# Substitutions in a minibinder against a MurNAc-LAA domain-containing protein

The target is a MurNAc-LAA domain-containing protein from Rhodobacterales.

Target sequence: MKLAIVVGHNARAQGAVRPDTGETEFVWNSRLAKMIDAASKDFPAIDVKTFFRTPGGGYMEEIRRVYGETDDWGADATVELHFNSHHNPSATGTEVLSSGSSSSLRYCEALQIRMLAALGLRDRGTKVVRTGRGSASLVSGRAPAALIEPFFGSSPKGQAATDEPHEMRALARAILVATQDAFL

Starting binder: MTVEEYADAMLRAVRAGDPERFKALMREFLDEVESGNEEAFKRNNERQGRLIFKILDDPEARRLYRQL

Here is the predicted structure of the unmutated complex.
């Protein structure tokens, strides 16, 4: 099966910042995407390709372009990589955003379970998002989609769970195991 | 320039302590991969991924990349 990994945000507007390291959401998730690509060698039934959003023509055109590319590649599932941020550093936990379709919900629940096991963070649940932030990514492609928020970059707990390479690799493998659980 | 030529030049700018050269190369590359029609976009997305995967192992390249 073909798994499309979409890195959230873009190189010109890089999203949230981890205050502990100064690393942006775009750069951090680009490193995670590289680790998912490397880990996919242990999952021969999953073919992974990474996609990057590019600005131009406005937000909706940016989303249409990248999910058009995942469709043209023939993605069987998509995951867009993010991390949460909040002005209150006590906000914490793992969540996944779903379109609400049965296939998206099934995939998002598998992702939530495996990411919680890898990170040991508070369970914020799978959330259906039909409007507002992130909703376009969940419906712009043909494949079942998920948008992951594995931790808050603003949270000391989220930072501690994701600041070592072996912890990022565990998250990368959790995404692949969840994909195997949901589709294979 | 190829992805390899961009990556090599950007990493040489890091080693030379020339952040303005790094950023100029990065902006030039981003201008290229953000332009064109739908056929060009597919090829350019693959080029962007290959560049990012080559340079993000270097901590200083990561630091400069966030500073567009």
């Amino acid at each position: 099966m073909k798994l499309a990994i979409v890195v959230g945000h873009n190189a010109r507007a890089q999203g949230a910042v981890r205050p502990d390291t100064g690393e942006t959401e775009f750069v951090w998730n680009s490193r995670l995407a590289k680790m998912i690509d490397a880990a996919s060698k242990d999952f021969p039934a999953i073919d992974v390709k990474t996609f990057f959003r590019t600005p131009g023509g406005g937000y909706m055109e940016e989303i249409r372009r990248v999910y058009g590319e995942t469709d043209d590649w023939g993605a069987d599932a998509t995951v867009e990589l993010h991390f949460n941020s909040h002005h209150n550093p006590s906000a914490t936990g793992t969540e996944v955003l779903s379109s609400g379709s049965s296939s998206s919900l099934r995939y998002c629940e598998a992702l939530q379970i495996r990411m919680l096991a890898a990170l040991g963070l508070r369970d914020r649940g799978t959330k259906v998002v039909r409007t507002g932030r992130g909703s376009a990514s969940l419906v712009s492609g043909r494949a079942p989609a998920a948008l992951i928020e594995p931790f808050f970059g603003s949270s000391p707990k989220g930072q501690a769970a994701t600041d070592e390479p072996h912890e990022m690799r565990a998250l990368a493998r959790a995404i692949l195991v969840a994909t195997q659980d949901a589709f294979l | 320039m190829t992805v390899e030529e961009y990556a090599d030049a950007m990493l040489r700018a890091v080693r030379a302590g020339d952040p303005e050269r790094f950023k100029a190369l990065m902006r030039e590359f981003l201008d290229e991969v953000e332009s064109g029609n739908e056929e060009a976009f597919k090829r350019n997305n693959e080029r962007q991924g290959r560049l990012i995967f080559k340079i993000l192992d270097d901590p200083e390249a990561r630091r400069l990349y966030r500073q567009l």

All structures and binding effects here are computer predictions, not measurements.

## Variant 1: D to E at position 31, N to W at 45, R to F at 66

The starting binder is the first template. Its D31 forms a salt bridge with target R12, N45 touches target F51 and hydrogen-bonds to the F52 backbone, and R66 bonds to the target's T21 and G22 backbone. What follows from enlarging the acid and adding two aromatic rings?

Result: Predicted affinity is far lower, and no reliable binding mode emerges. Lost hydrogen bonds or crowding may contribute, but the substitutions cannot be separated.

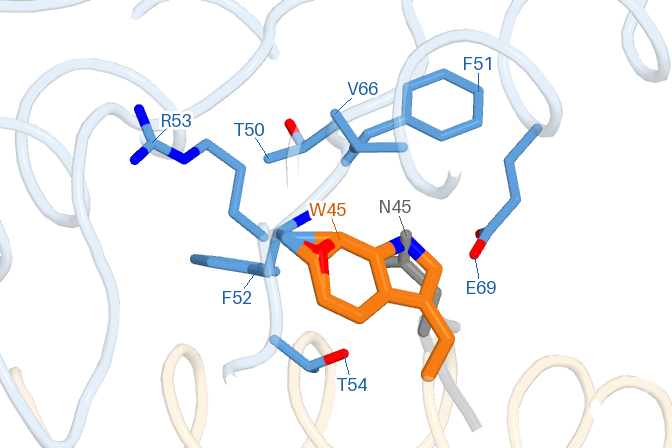
N to W at position 45 near target F51 and F52, with the old side chain gray, the new one orange and target residues blue. Here and below, any dashes link polar atoms that lie close in one sampled model; the text goes by what most predictions agree on, which may be fewer bonds.

## Variant 2: E to W at position 34

Binder E34, in helix 2, pairs with target R12 and lies against T54 and P55. How does a large aromatic fare here?

Result: The predicted effect is strongly negative, with no dependable placement of the binder. Tryptophan cannot form the salt bridge and may be too bulky.

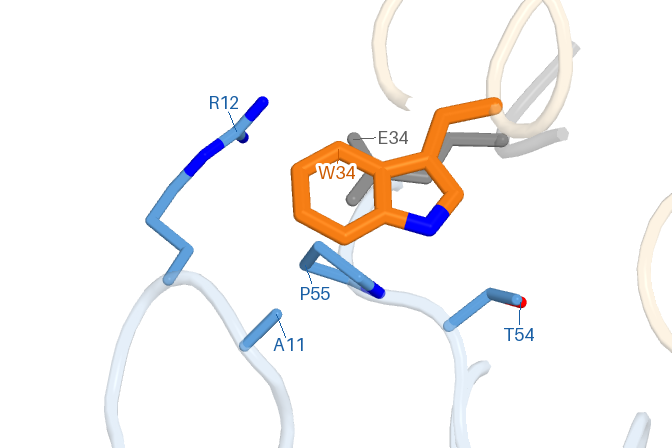
E to W at position 34, beside target R12, T54 and P55.

## Variant 3: L to K at position 56

Binder L56, in helix 3, rests against target S30 and R31. What does a positive charge do here?

Result: It is predicted to be very damaging, leaving the binding mode uncertain. Target R31 and nearby K34 probably repel the lysine.

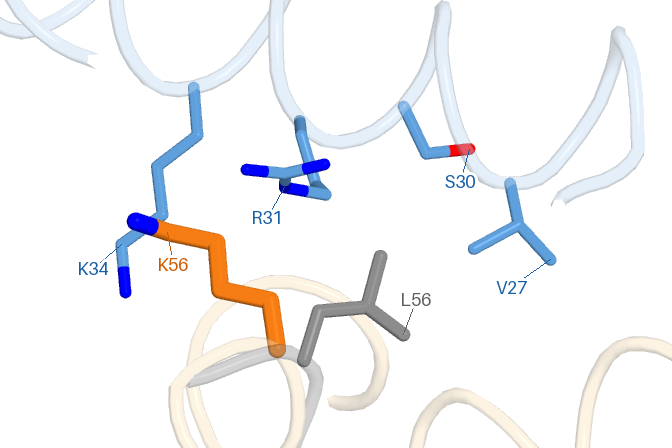
L to K at position 56, overlaid on the template's pose near target S30, R31 and K34.

## Variant 4: E to L at position 34, R to K at 62, R to H at 66

Binder E34 pairs with target R12. In helix 4, R62 pairs with target E23 and R66 bonds to target backbone. How do the replacements compare?

Result: The variant is far inferior by the score and has no convincing pose. Leucine gives up the charge pair with R12, although either arginine replacement could also matter.

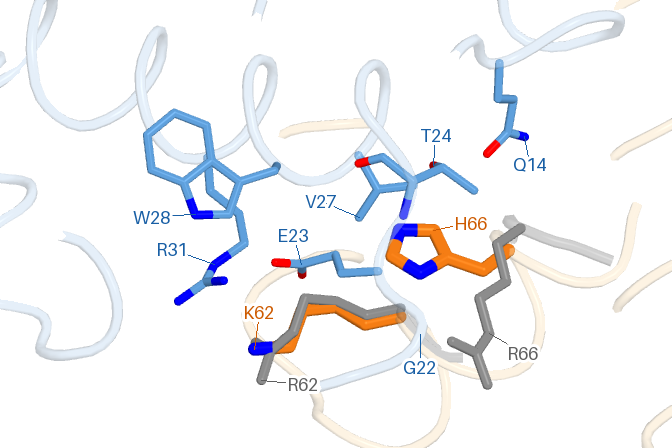
R to K at position 62 and R to H at 66, overlaid on the template's pose near target G22, E23 and R31.

## Variant 5: E to W at position 34, F to A at 41, D to Q at 57

Binder E34 pairs with target R12, F41 lies against target R65, and loop residue D57 pairs with target K34. What happens without both acids and the phenyl ring?

Result: Predicted affinity is lower. The binder adopts another pose, with W34 against target T92, L121, R122 and K157. A41 only grazes the target, and Q57 makes no lasting contact. Removing three anchors probably disfavors the original site.

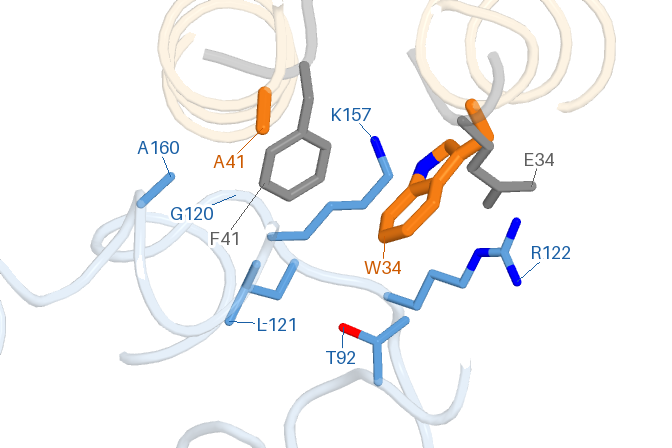
E to W at position 34 and F to A at 41 near target L121, R122 and K157, with the template overlaid on the new pose.

## Variant 6: L to E at position 30, D to S at 57, L to F at 68

Binder L30 touches target A11 and R12, L68 also touches R12, and D57 pairs with target K34. What is the effect of changing all three?

Result: The modelled interface deteriorates sharply, with no trustworthy pose. Glutamate may suit target A11 poorly, and serine cannot keep the salt bridge.

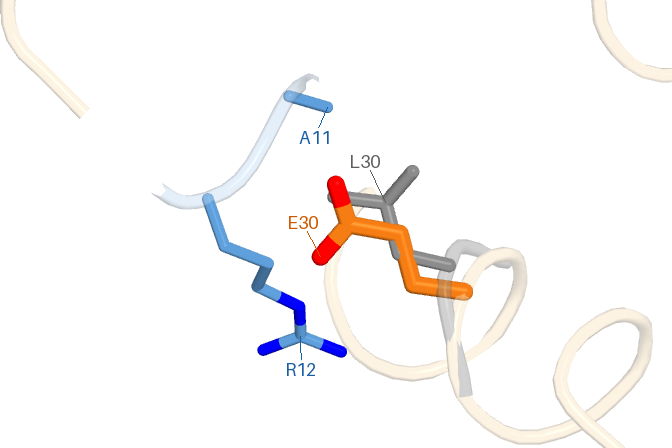
L to E at position 30, overlaid on the template's pose beside target A11 and R12.

## Variant 7: E to A at position 34, Q to E at 48, Y to R at 65

Binder E34 pairs with target R12, Q48 touches target F52, and Y65 meets target A11, F26 and the Q14 backbone. How does redistributing charge play out?

Result: Predicted affinity is much lower, and the binder's placement is unresolved. Besides losing a salt bridge, the variant puts charges beside aromatic surface, which is probably unfavorable.

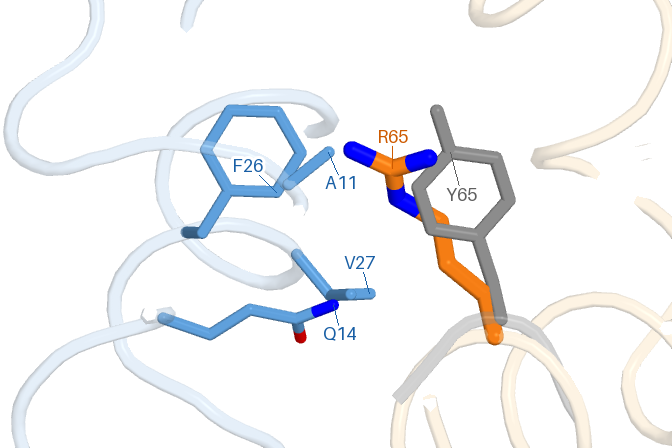
Y to R at position 65, overlaid on the template's pose near target A11, Q14 and F26.

## Variant 8: E to Y at position 38, E to A at 46, F to W at 53

In helix 3, binder E38 and E46 pair with target R64 and K49, while F53 sits against target A33, K34, D37 and T50. What comes of dropping two charges and enlarging the ring?

Result: The combination is predicted to be severely damaging, and no credible pose is found. Missing salt bridges, an oversized ring or both could be responsible.

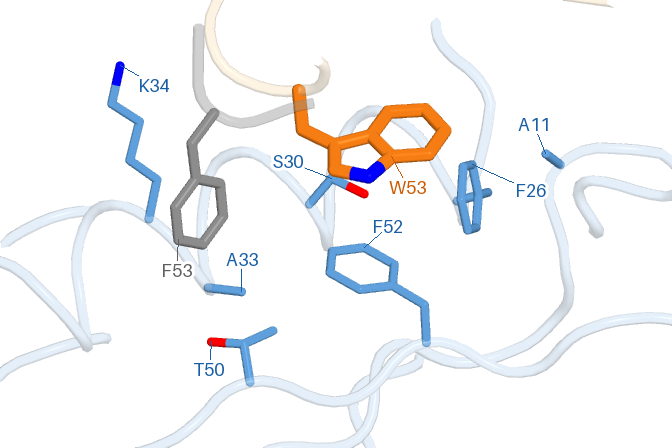
F to W at position 53, overlaid on the template's pose near target A33, K34 and T50.

## Variant 9: R to Q at position 66

Binder R66 hydrogen-bonds to the backbone of target T21 and G22. How does a shorter, neutral side chain do?

Result: Predicted affinity is far higher, and this variant becomes the template. Q66 nestles against target E23, T24 and V27, hydrogen-bonding to both the backbone and side chain of T24. A shorter polar group apparently fits this loop more closely.

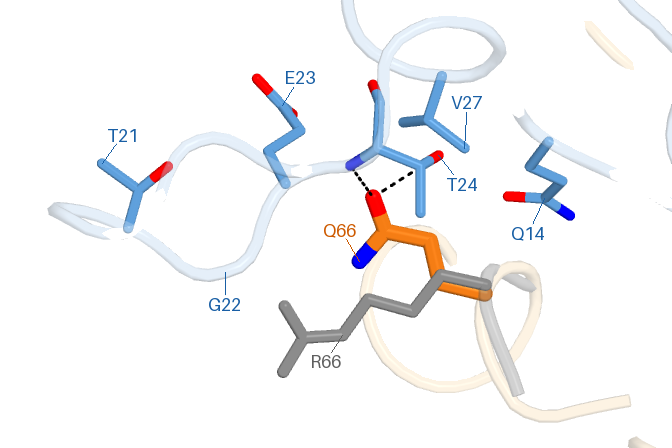
R to Q at position 66, beside target G22, E23, T24 and V27.

## Variant 10: L to N at position 30, N to Q at 45, I to V at 52

Binder L30 touches target A11 and R12, N45 bonds to the target's F52 backbone, and I52 contacts target F26 and F52. What do these modest changes in size and polarity bring?

Result: The variant is far inferior by the score, with no well-defined binding mode. Nonpolar contact probably shrinks at 30 and 52, and glutamine may be too long for the backbone bond.

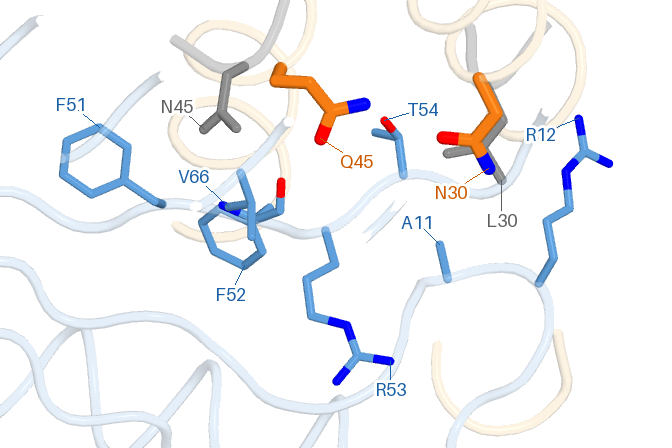
L to N at position 30 and N to Q at 45, overlaid on the template's pose near target A11, R12, F51 and F52.

## Variant 11: Q to M at position 48, Y to F at 65, Q to T at 66

Binder Q48 touches target F52, Y65 meets target A11, Q14 and F26, and Q66 bonds to target T24. How does a less polar set compare?

Result: The modelled interface improves, making this the new template. M48 reaches target F26 as well as F52, while I52 lets go of F26. F65 keeps the Q14 backbone bond and adds packing against target Q14 and V27. T66 touches T24 without hydrogen bonds, and binder N45 gains a bond to the target's T50 backbone. Better nonpolar packing is a plausible cause, though no single substitution can be credited.

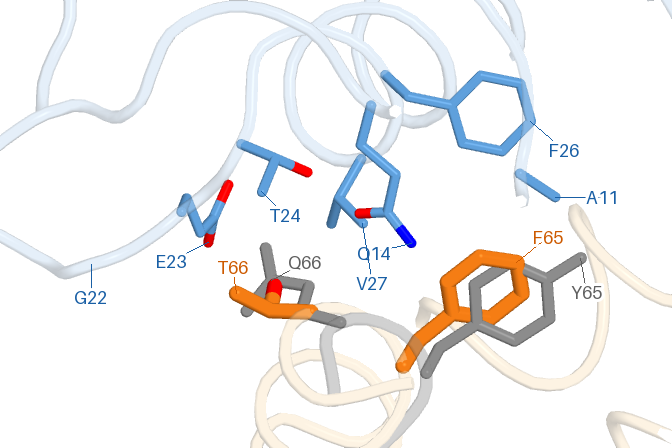
Y to F at position 65 and Q to T at 66, near target Q14, T24, F26 and V27.

## Variant 12: L to M at position 30, V to L at 33, R to N at 62

Binder L30 touches target A11 and R12, and V33 grazes target T54. R62 pairs with target E23 and lies against V27 and the like-charged R31. What is the net effect?

Result: The predicted effect is strongly negative. M30 keeps leucine's partners, L33 makes no consistent contact, and N62 retains only V27. Losing the E23 salt bridge may outweigh any relief from repulsion.

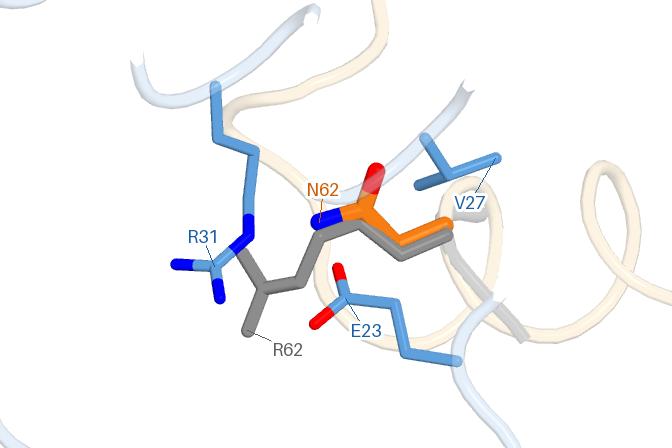
R to N at position 62, near target E23, V27 and R31.

## Variant 13: E to R at position 34

Binder E34 still pairs with target R12 and touches T54 and P55. What does reversing its charge do?

Result: Predicted affinity is much lower. R34 keeps contact with P55 but sits close to the positive R12. Attraction has probably become repulsion, consistent with every other replacement here also lacking the acid.

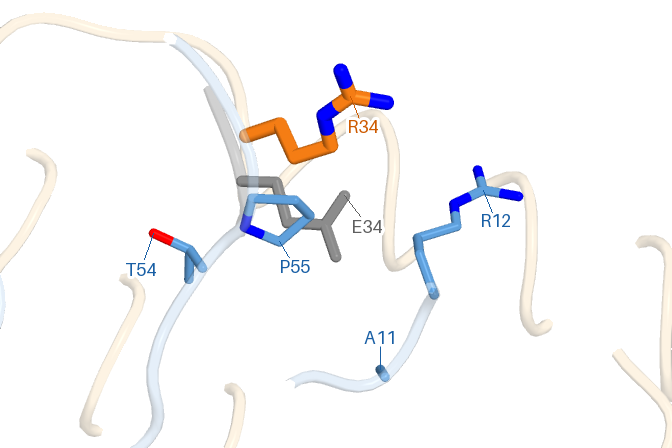
E to R at position 34, beside target R12, T54 and P55.

## Variant 14: L to M at position 30, E to S at 46, D to N at 57

Binder L30 touches target A11 and R12, while E46 and D57 pair with target K49 and K34. How do neutral residues serve in place of these acids?

Result: The modelled interface deteriorates greatly. M30 keeps the same partners, but S46 has no persistent contact and N57 only brushes K34. The two lost salt bridges are the likeliest cause, despite a new one between binder K42 and target D72.

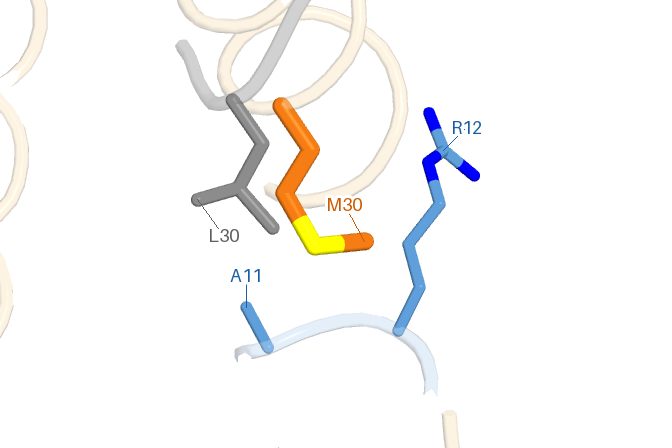
L to M at position 30, beside target A11 and R12.

## Variant 15: K to R at position 42, M to L at 48, F to Q at 53

Binder K42 now skims target K49, M48 spans target F26 and F52, and F53 lies against target A33, K34 and T50. How does this combination fare?

Result: It is predicted to be highly damaging. R42 touches target E69 and pairs with D72, but L48 loses F26 and Q53 retains only K34. The new salt bridge apparently cannot offset the reduced packing.

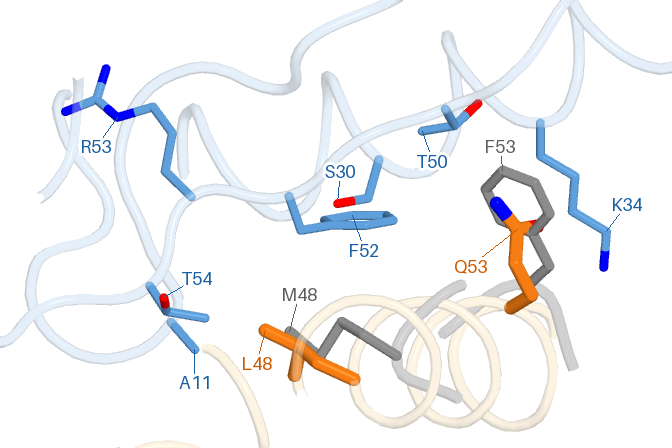
M to L at position 48 and F to Q at 53, near target K34, T50 and F52.

## What the predictions favor for this target

Variant 11 is the best design, far superior to the start by the score and with a confidently modelled interface. It carries Q to M at position 48, Y to F at 65, and R to T at 66, reached by way of Q.

Final binder: MTVEEYADAMLRAVRAGDPERFKALMREFLDEVESGNEEAFKRNNERMGRLIFKILDDPEARRLFTQL

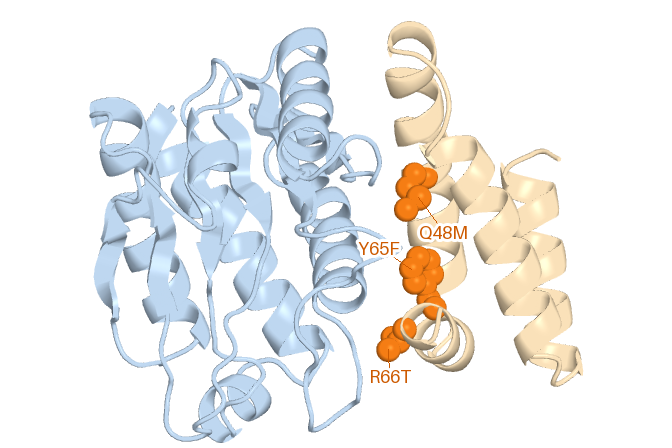
The final complex, with the target pale blue, the binder pale orange and side chains that differ from the start as orange spheres.

The predictions favor acids facing the target's basic residues: binder D31 and E34 at R12, E38 at R64, E46 at K49, and D57 at K34. The evidence is clearest for E34, which was replaced on its own. Binder R62 supplies the opposite charge for target E23.

They also favor nonpolar packing: binder M48, I52 and F65 over the target's F26 and F52 patch, F53 against A33, K34 and T50, L30 against A11 and R12, and F41 against R65 and E69. Binder N45 suits the backbone of target T50 and F52, and position 66 prefers a neutral polar residue shorter than arginine beside target T24. Most of these preferences rest on combined substitutions and are tentative.

Avoid positive charge at binder positions 34 and 56, removal of the salt-bridging acids, and, less certainly, polar replacements for the nonpolar anchors.